Designing a minibinder against a DUF2846 domain-containing protein

A cysteine, the only one in the binding site, lies on an exposed β-strand of the target, a DUF2846 domain-containing protein from Aquabacterium. The starting design, a 71-residue minibinder, laid its own first strand alongside it and rested a helix on the neighbouring surface. Every structure and outcome here was computed rather than measured, so each statement about binding is a prediction drawn from a modelled interface.

Target sequence: MTCISWHFRRHPPLAILALCALLGACSTPPASKRSAESEQCYRQGVMRTCTTAPPSTAGQIAAVHRLSPPPMDRARLLIVRNDWTDASGHATLRLDGKLLQETIPCSVLGVDVRPGQHRLQIDPAGSSTPASIQIGAGELQVWRAQRTREGERRRGFLLTPLDAGDARSLVQECRVLGLIDRSVP

Starting design: MSNFTQEFEFEDDEGQPLLGILDYDQKLVYVVGEEGVEAMTIDEFFDRYLHNVEDNEDLMEVLYDFKDYVQ

Co-folded model of the target and the binder:
């Protein structure tokens, strides 16, 4: 069963016979569509977003969703990208100049850091990035990554801190990408 | 490099269910129906299916965002 019908692909003269039917008939979907057992999918409205990234452990998920504070010898940042309609915004998070992770729509990344001053960056950058962060031992802060608009077109990302009251629902609605330890040089 | 895909359900003019898949690596839209899978550009997708999806404001925002990405 093939998808041949309406496509007006040119038939090469030499693939004349059976070979024409062999070559121009179908397109193959991405392998990820066919290997769904290893995919992790979530739904928002009419969209499903699926990833082959390794799942976070249950412990990491619980810690992030509960906004659990870090151990007292470190600090914790949660970076939440809660919008799901901006999927083409491939965004890369960096901390103190080092790559953390690419984000996906409606996701949260946790990172433990040394207490003190840090610089959080997301590319493509908006006007509020890089963000300067001061964070103390045992402290948890939540930062929201949100695409900016310039006119009717979405551009780079803003990074804004969230109060704990605003943060809980946004974090709990989104997939945990991980909980990374960057508290040791 | 993209480590995710997005899928959406819609219908053709006869009410047959279709599945759209946005592939950010290949920069194509796959349309999956009862008869199989067809790959097309986002422009080809709009030429054929805009009227089937245009009432869904959130989906349209995603599709225009995809169009902007692939050009």
């Amino acid at each position: 069963m093939t998808c041949i019908s309406w496509h007006f692909r040119r038939h090469p003269p030499l693939a004349i016979l059976a070979l024409c039917a062999l070559l121009g008939a179908c397109s193959t979907p991405p392998a990820s569509k066919r290997s769904a057992e290893s995919e992790q999918c979530y739904r928002q409205g009419v969209m499903r977003t699926c990833t082959t990234a390794p799942p976070s452990t249950a412990g990491q998920i619980a810690a992030v969703h509960r906004l659990s504070p870090p151990p007292m010898d470190r600090a914790r940042l949660l970076i939440v990208r809660n919008d799901w309609t901006d999927a083409s915004g491939h965004a890369t998070l960096r901390l103190d100049g080092k790559l953390l992770q690419e984000t996906i729509p409606c996701s949260v990344l946790g990172v433990d850091v040394r207490p003190g001053q840090h610089r959080l960056q997301i590319d493509p950058a908006g006007s509020s990035t890089p963000a300067s962060i001061q964070i103390g031992a045992g402290e948890l802060q939540v930062w929201r990554a949100q695409r900016t608009r310039e006119g009717e077109r979405r551009r780079g990302f803003l990074l804004t801190p969230l109060d704990a009251g605003d943060a809980r629902s946004l974090v709990q609605e989104c997939r945990v990408l991980g909980l990374i330890d960057r508290s040791v040089p | 490099m993209s480590n995710f895909t997005q899928e959406f359900e819609f219908e053709d003019d006869e009410g047959q269910p279709l599945l759209g898949i946005l592939d950010y690596d290949q920069k194509l839209v796959y349309v999956v129906g009862e008869e199989g899978v067809e790959a097309m550009t986002i422009d080809e997708f709009f030429d054929r299916y805009l009227h089937n999806v245009e009432d869904n404001e959130d989906l349209m925002e995603v599709l225009y965002d995809f169009k902007d990405y692939v050009q």

Each trial made substitutions in the best binder so far, called the reference, and was compared with it.

Trial 1. Gln6Tyr with Glu38Gln was predicted to destabilize the complex severely. In the starting design, the binder's Gln6, on the first strand, lay against the target's Met47, Thr49 and Ala87 and hydrogen-bonded to Thr49. The binder's Glu38, on the fourth strand, touched the target's Trp6. The variant could not be placed reliably, so its contacts were unknown. A rigid aromatic ring may have fitted poorly where a slender amide had lain, although either substitution could have been responsible. The starting design remained the reference.

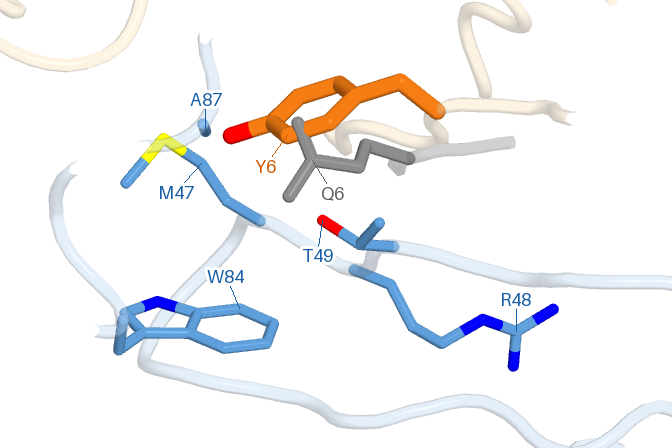
Gln6Tyr beside the target's Met47, Thr49 and Ala87, with the old side chain in gray, the new one in orange and target residues in blue. These views use one predicted model apiece and draw its polar contacts as dashes; a bond that most other predictions lack is treated as absent in the text.

Trial 2. With Phe4Val and Asp58Pro, the design was predicted to bind far more tightly. The binder's Phe4, on the first strand, had spread across the target's Thr49, Thr51, Ala87, Ile104 and Pro105, whereas valine met His90. In the binder's second helix, Asp58 had touched the target's Trp84, and proline only grazed Met47.

The binder also moved. Its Glu9 gained backbone hydrogen bonding with the target's Val46, its Ser2 a hydrogen bond to Glu102, and its Leu59 a contact with Met47. Meanwhile the binder's Gln6 and Phe8 drew back from the target's Met47, and its Tyr24 left Ala87. Valine favors strands and proline often suits the start of a helix, so either could have encouraged the longer strand pairing. Both were carried forward in the new reference.

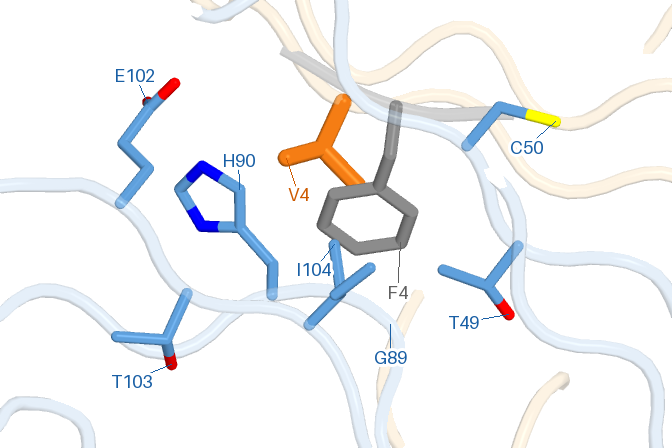
Phe4Val with the target's Thr49, Gly89, His90, Glu102 and Ile104.

Trial 3. Val4Ala and Phe8Arg were expected to hurt binding badly. The binder's Val4 had rested on the target's His90, while Phe8, further along the same strand, had only brushed Val46 and Met47. No dependable arrangement emerged for the variant. Alanine offers less nonpolar surface and favors strands less than valine does, and arginine brought a positive charge toward an arginine-rich site. Either might explain the loss, and neither was kept.

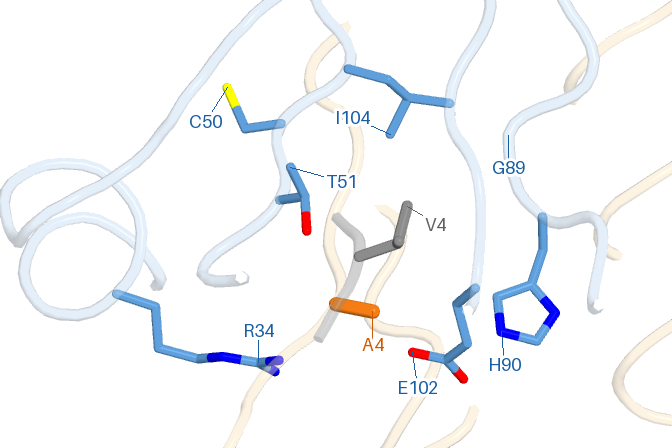
Val4Ala, laid onto the reference's pose, with the target's Thr51, Gly89, His90 and Ile104.

Trial 4. The pair Ser2Asp and Thr5Ala was predicted to weaken binding greatly. In the binder's opening loop, Ser2 had hydrogen-bonded to the target's His90 and Glu102 and, through backbone, to Arg34. Aspartate lost those bonds and put a negative charge near Glu102, which suggested repulsion. Alanine at binder position 5 preserved the backbone pairing with the target's Cys50, though it may have made the strand less stable. As the binder shifted, its Val4 left the target's His90 and its Tyr30 left Pro29. The reference stood.

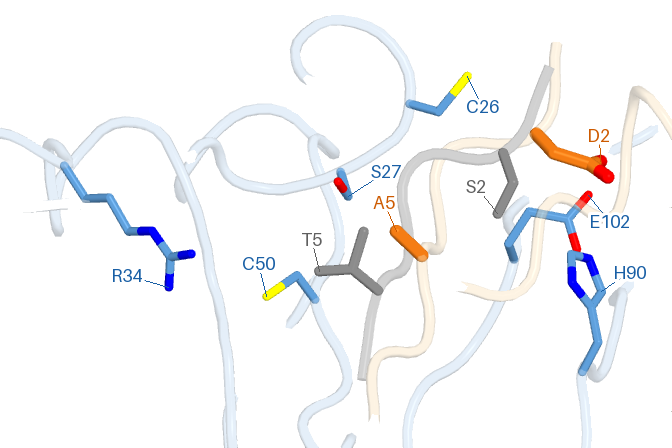
Ser2Asp and Thr5Ala with the target's Arg34, Cys50, His90 and Glu102.

Trial 5. Asn3Glu together with Gly33Asn was predicted to strengthen binding. The binder's Asn3, just before the first strand, had paired its backbone with the target's Thr52 and made further hydrogen bonds to Thr52 and Glu102. Glutamate retained the backbone bonding to Thr52 but not the link to Glu102. Position 33, on the binder's third strand, had no lasting contact in either form. In the adjusted pose, the binder's Val4 left the target's His90 and sat against Gly89, Glu102 and Ile104. These contacts did not clearly explain the gain. The variant became the reference, with both substitutions.

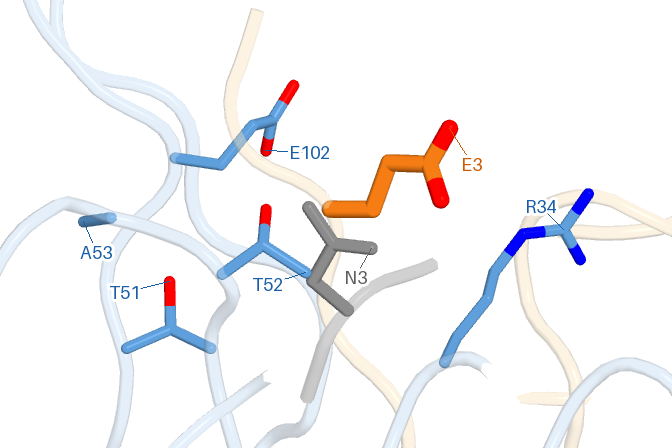
Asn3Glu with the target's Thr51, Thr52, Ala53 and Glu102.

Trial 6. Glu35Trp, Val37Ile and Asn56Gln were predicted to leave binding essentially unchanged. The binder's loop position 35 stayed clear of the target even as tryptophan. On its fourth strand, Val37 had touched the target's Pro29, a contact that isoleucine lost as the pose moved. In another binder loop, the longer Gln56 reached the target's Val46 more fully than asparagine had. These peripheral changes may have been unimportant or may have cancelled out, and none was adopted.

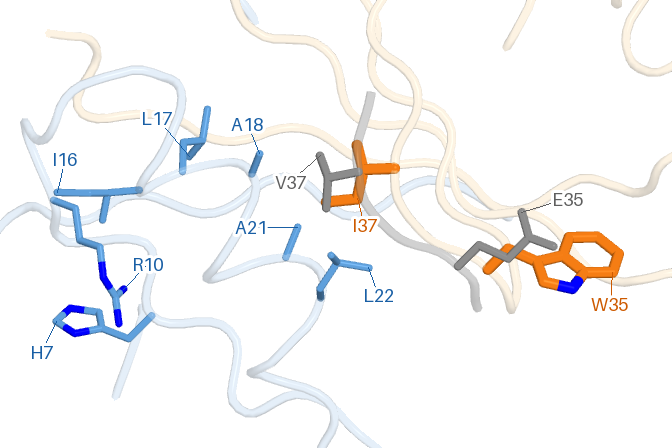
Val37Ile and Glu35Trp with the target's His7, Arg10, Leu17 and Leu22.

Trial 7. A design carrying Val4Phe and Thr5Ser was predicted to bind much more weakly. The binder's Val4 had sat against the target's Gly89, Glu102 and Ile104, and phenylalanine covered Thr49, Gly89, His90, Ile104 and Pro105. Serine at binder position 5 still paired with the target's Cys50, and the binder's Glu3 gained packing against Thr52. Broader contact was therefore no guarantee of a better design. The ring may have pushed the strand out of its preferred position, consistent with trial 2, but the loss of threonine's strand-favoring branch could also have mattered. The reference was retained.

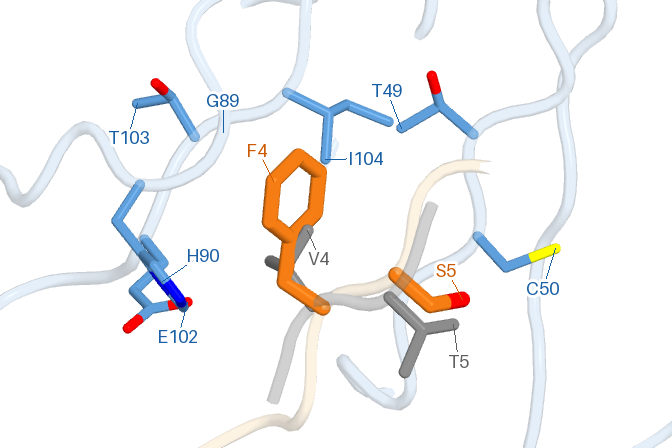
Val4Phe and Thr5Ser with the target's Thr49, Cys50, Gly89, His90 and Ile104.

Trial 8. For Val32Asn and Glu35Lys, predicted binding stayed about level. On the binder's third strand, Val32 had made no regular contact, while asparagine hydrogen-bonded to the backbone of the target's Thr28. Binder position 35 remained away from the target despite its reversed charge. With a shift in pose, the binder's Gln6 also met the target's Gly89, and its Tyr64 met Arg153. The extra contacts brought no net advantage, perhaps because an exposed hydrogen bond largely replaces one to water. Neither substitution was carried forward.

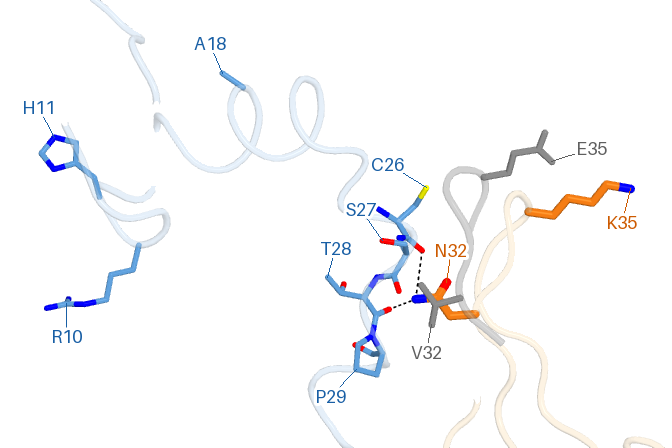
Val32Asn and Glu35Lys with the target's Cys26, Ser27, Thr28 and Pro29.

Trial 9. Met1Lys with Glu34Val was predicted to diminish binding sharply. The binder's terminal Met1 had only skimmed the target's Thr52, and lysine made no persistent contact. Neither did the binder's loop position 34, before or after. The pose changed, and the binder's Glu3 lost a backbone hydrogen bond to the target's Thr52. That hinted at fraying near the end of the paired strand, but hardly accounted for so large an effect. The reference stayed as it was.

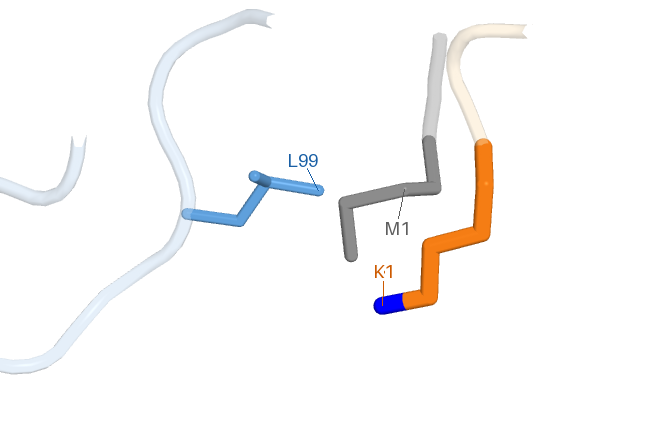
Met1Lys with the target's Leu99.

Trial 10. Combining Met1Arg, Glu3Ser and Gln6Tyr was expected to hurt considerably. In the reference, the binder's Met1 lay lightly on the target's Thr52, its Glu3 bonded to Thr52 through backbone, and its Gln6 hydrogen-bonded to Thr49 and the backbone of Ala87. The variant found no trustworthy placement. As in trial 1, tyrosine may have been unable to replace the glutamine amide, though the accompanying substitutions prevented a firm assignment. All three were discarded.

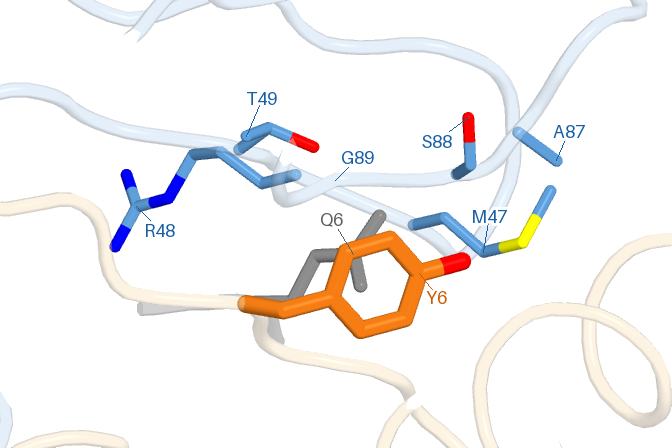
Gln6Tyr with the target's Thr49, Ala87, Ser88 and Gly89.

Trial 11. Val4Ala, now paired with Ala39Tyr, was predicted to destabilize the complex strongly. The binder's Val4 had filled the space by the target's Gly89, Glu102 and Ile104, whereas Ala39, on its fourth strand, had no regular target contact. The modelled complex was too uncertain to interpret. Alanine at position 4 had now fared poorly with two different partners, suggesting that it was too small, although the tyrosine might have disturbed the binder's own fold. The reference did not change.

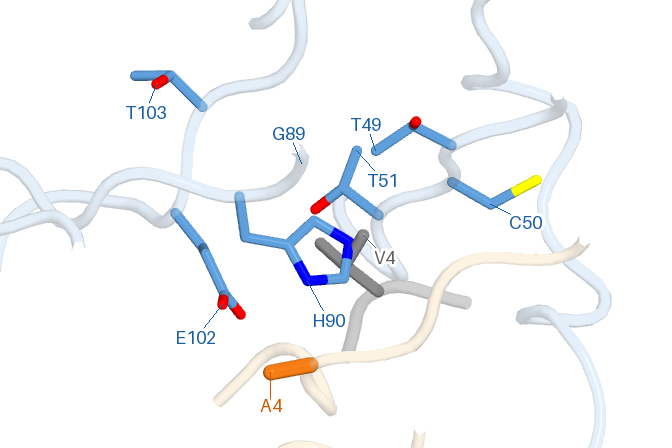
Val4Ala with the target's Thr51, Gly89, His90 and Glu102.

Trial 12. Binding was predicted to weaken drastically with Thr5Asn and Glu7His. The binder's Thr5 and Glu7 had formed the middle of the strand pairing, bonding backbone to backbone with the target's Cys50 and Arg48, respectively. No convincing complex was obtained afterward. Side chains can influence such bonds indirectly: asparagine favors strands less than threonine does, and histidine lacks a negative charge to complement the target's Arg48. Both were plausible causes, and the pair was dropped.

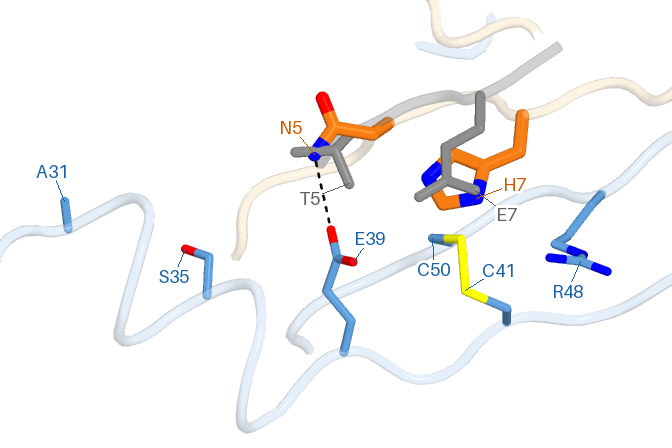
Thr5Asn and Glu7His with the target's Cys41, Arg48 and Cys50.

Trial 13. Glu7Gly and Glu35Gly were predicted to diminish binding, plainly but not drastically. Glycine at binder position 7 maintained the backbone pairing with the target's Arg48, and position 35 still made no contact. In the altered pose, the binder's Val4 gained the target's Thr51 and its Ile21 gained Leu19. Since position 35 had appeared tolerant in trials 6 and 8, position 7 was the likelier cause. Glycine there would loosen the strand and remove an acid beside the target's arginine. The reference was kept.

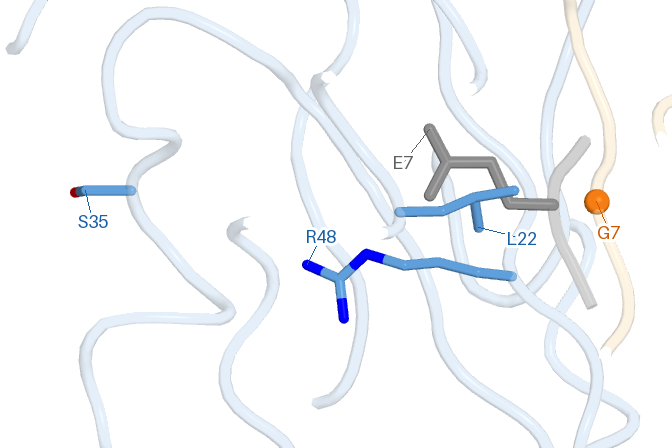
Glu7Gly with the target's Leu22, Ser35 and Arg48.

Trial 14. Leu22Pro, Gln26Asn and Glu61Asp together were predicted to boost binding. Binder positions 22, on the second strand, and 26, in a loop, had no sustained target contact before or after. On the second helix, the binder's Glu61 had just grazed the target's Thr85, whereas aspartate lay against Arg147 and formed a salt bridge with Arg149. The binder resettled, with its Glu57 also bridging to the target's Arg149 and its Val4 reaching Thr51. A better match between the acidic helix and these arginines was a reasonable explanation, although the aspartate was never tested alone. All three substitutions entered the new reference.

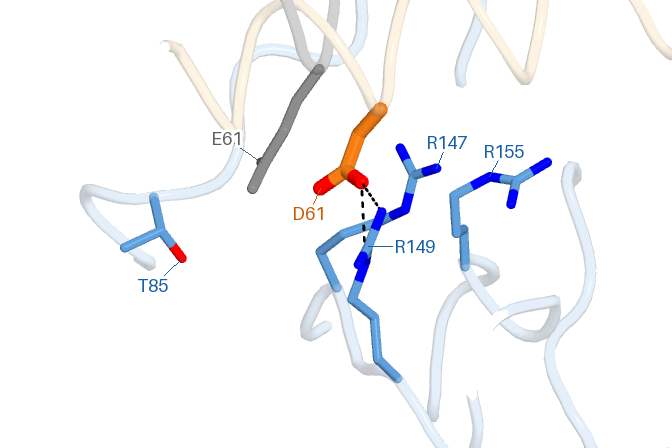
Glu61Asp with the target's Thr85, Arg147, Arg149 and Arg155.

Trial 15. With Gln6Glu and Glu9Val, the binder was predicted to bind far more weakly. Its Gln6 had hydrogen-bonded to the target's Thr49 and the backbone of Ala87. Its Glu9, further along the first strand, had paired with the target's Val46 and formed a salt bridge with Arg43. The variant's position could not be established with confidence. Glutamate resembles glutamine in shape but lacks the amide hydrogen donor, and valine cannot form a salt bridge, so either loss may have contributed. Neither substitution was retained.

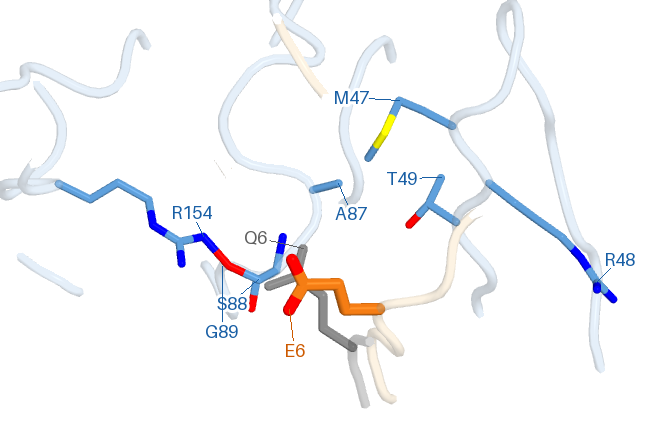
Gln6Glu with the target's Thr49, Ala87, Ser88 and Arg154.

The best design overall came from trial 14 and carried Asn3Glu, Phe4Val, Leu22Pro, Gln26Asn, Gly33Asn, Asp58Pro and Glu61Asp. It was predicted to bind far more tightly than the starting design, and its interface was modelled with confidence.

Final design: MSEVTQEFEFEDDEGQPLLGIPDYDNKLVYVVNEEGVEAMTIDEFFDRYLHNVEDNEPLMDVLYDFKDYVQ

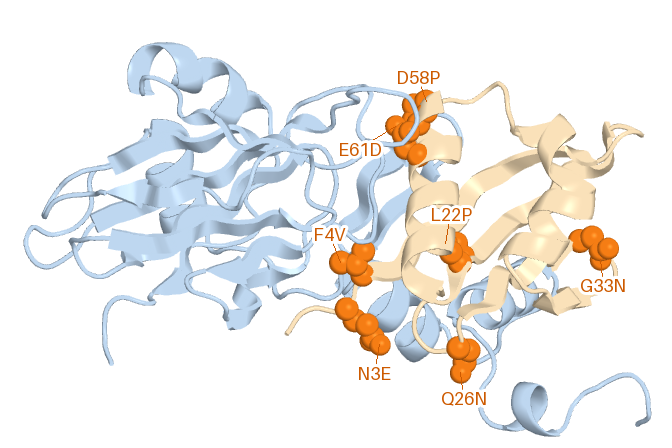
The whole final complex, with the target in pale blue, the binder in pale orange and the side chains that differ from the start as orange spheres.

For this target, the predictions favored a continuous strand pairing, with binder positions 3, 5, 7 and 9 bonded to the backbone of the target's Thr52, Cys50, Arg48 and Val46. Along that stretch of the binder, they favored a small neutral hydroxyl at position 2, a compact valine at 4, threonine at 5 and a glutamine amide at 6. Glutamates at 7 and 9 complemented the target's Arg48 and Arg43.

On the binder's second helix, the predictions favored acids at positions 57, 61, 65 and 68, facing the target's Arg147, Arg149 and Arg155. The binder's nonpolar Pro58, Leu59 and Val62 covered the target's Thr85, Met47 and Ala87, and its Tyr24 and Tyr69 rested on His90, although most of these positions were never varied.

The predictions argued against an acid at binder position 2, alanine or phenylalanine at 4, tyrosine or glutamate at 6, and a positively charged side chain at 1. They also disfavored replacing the binder's Thr5, Glu7 or Glu9. Because substitutions always came in groups, these preferences remained inferences from the combinations tried.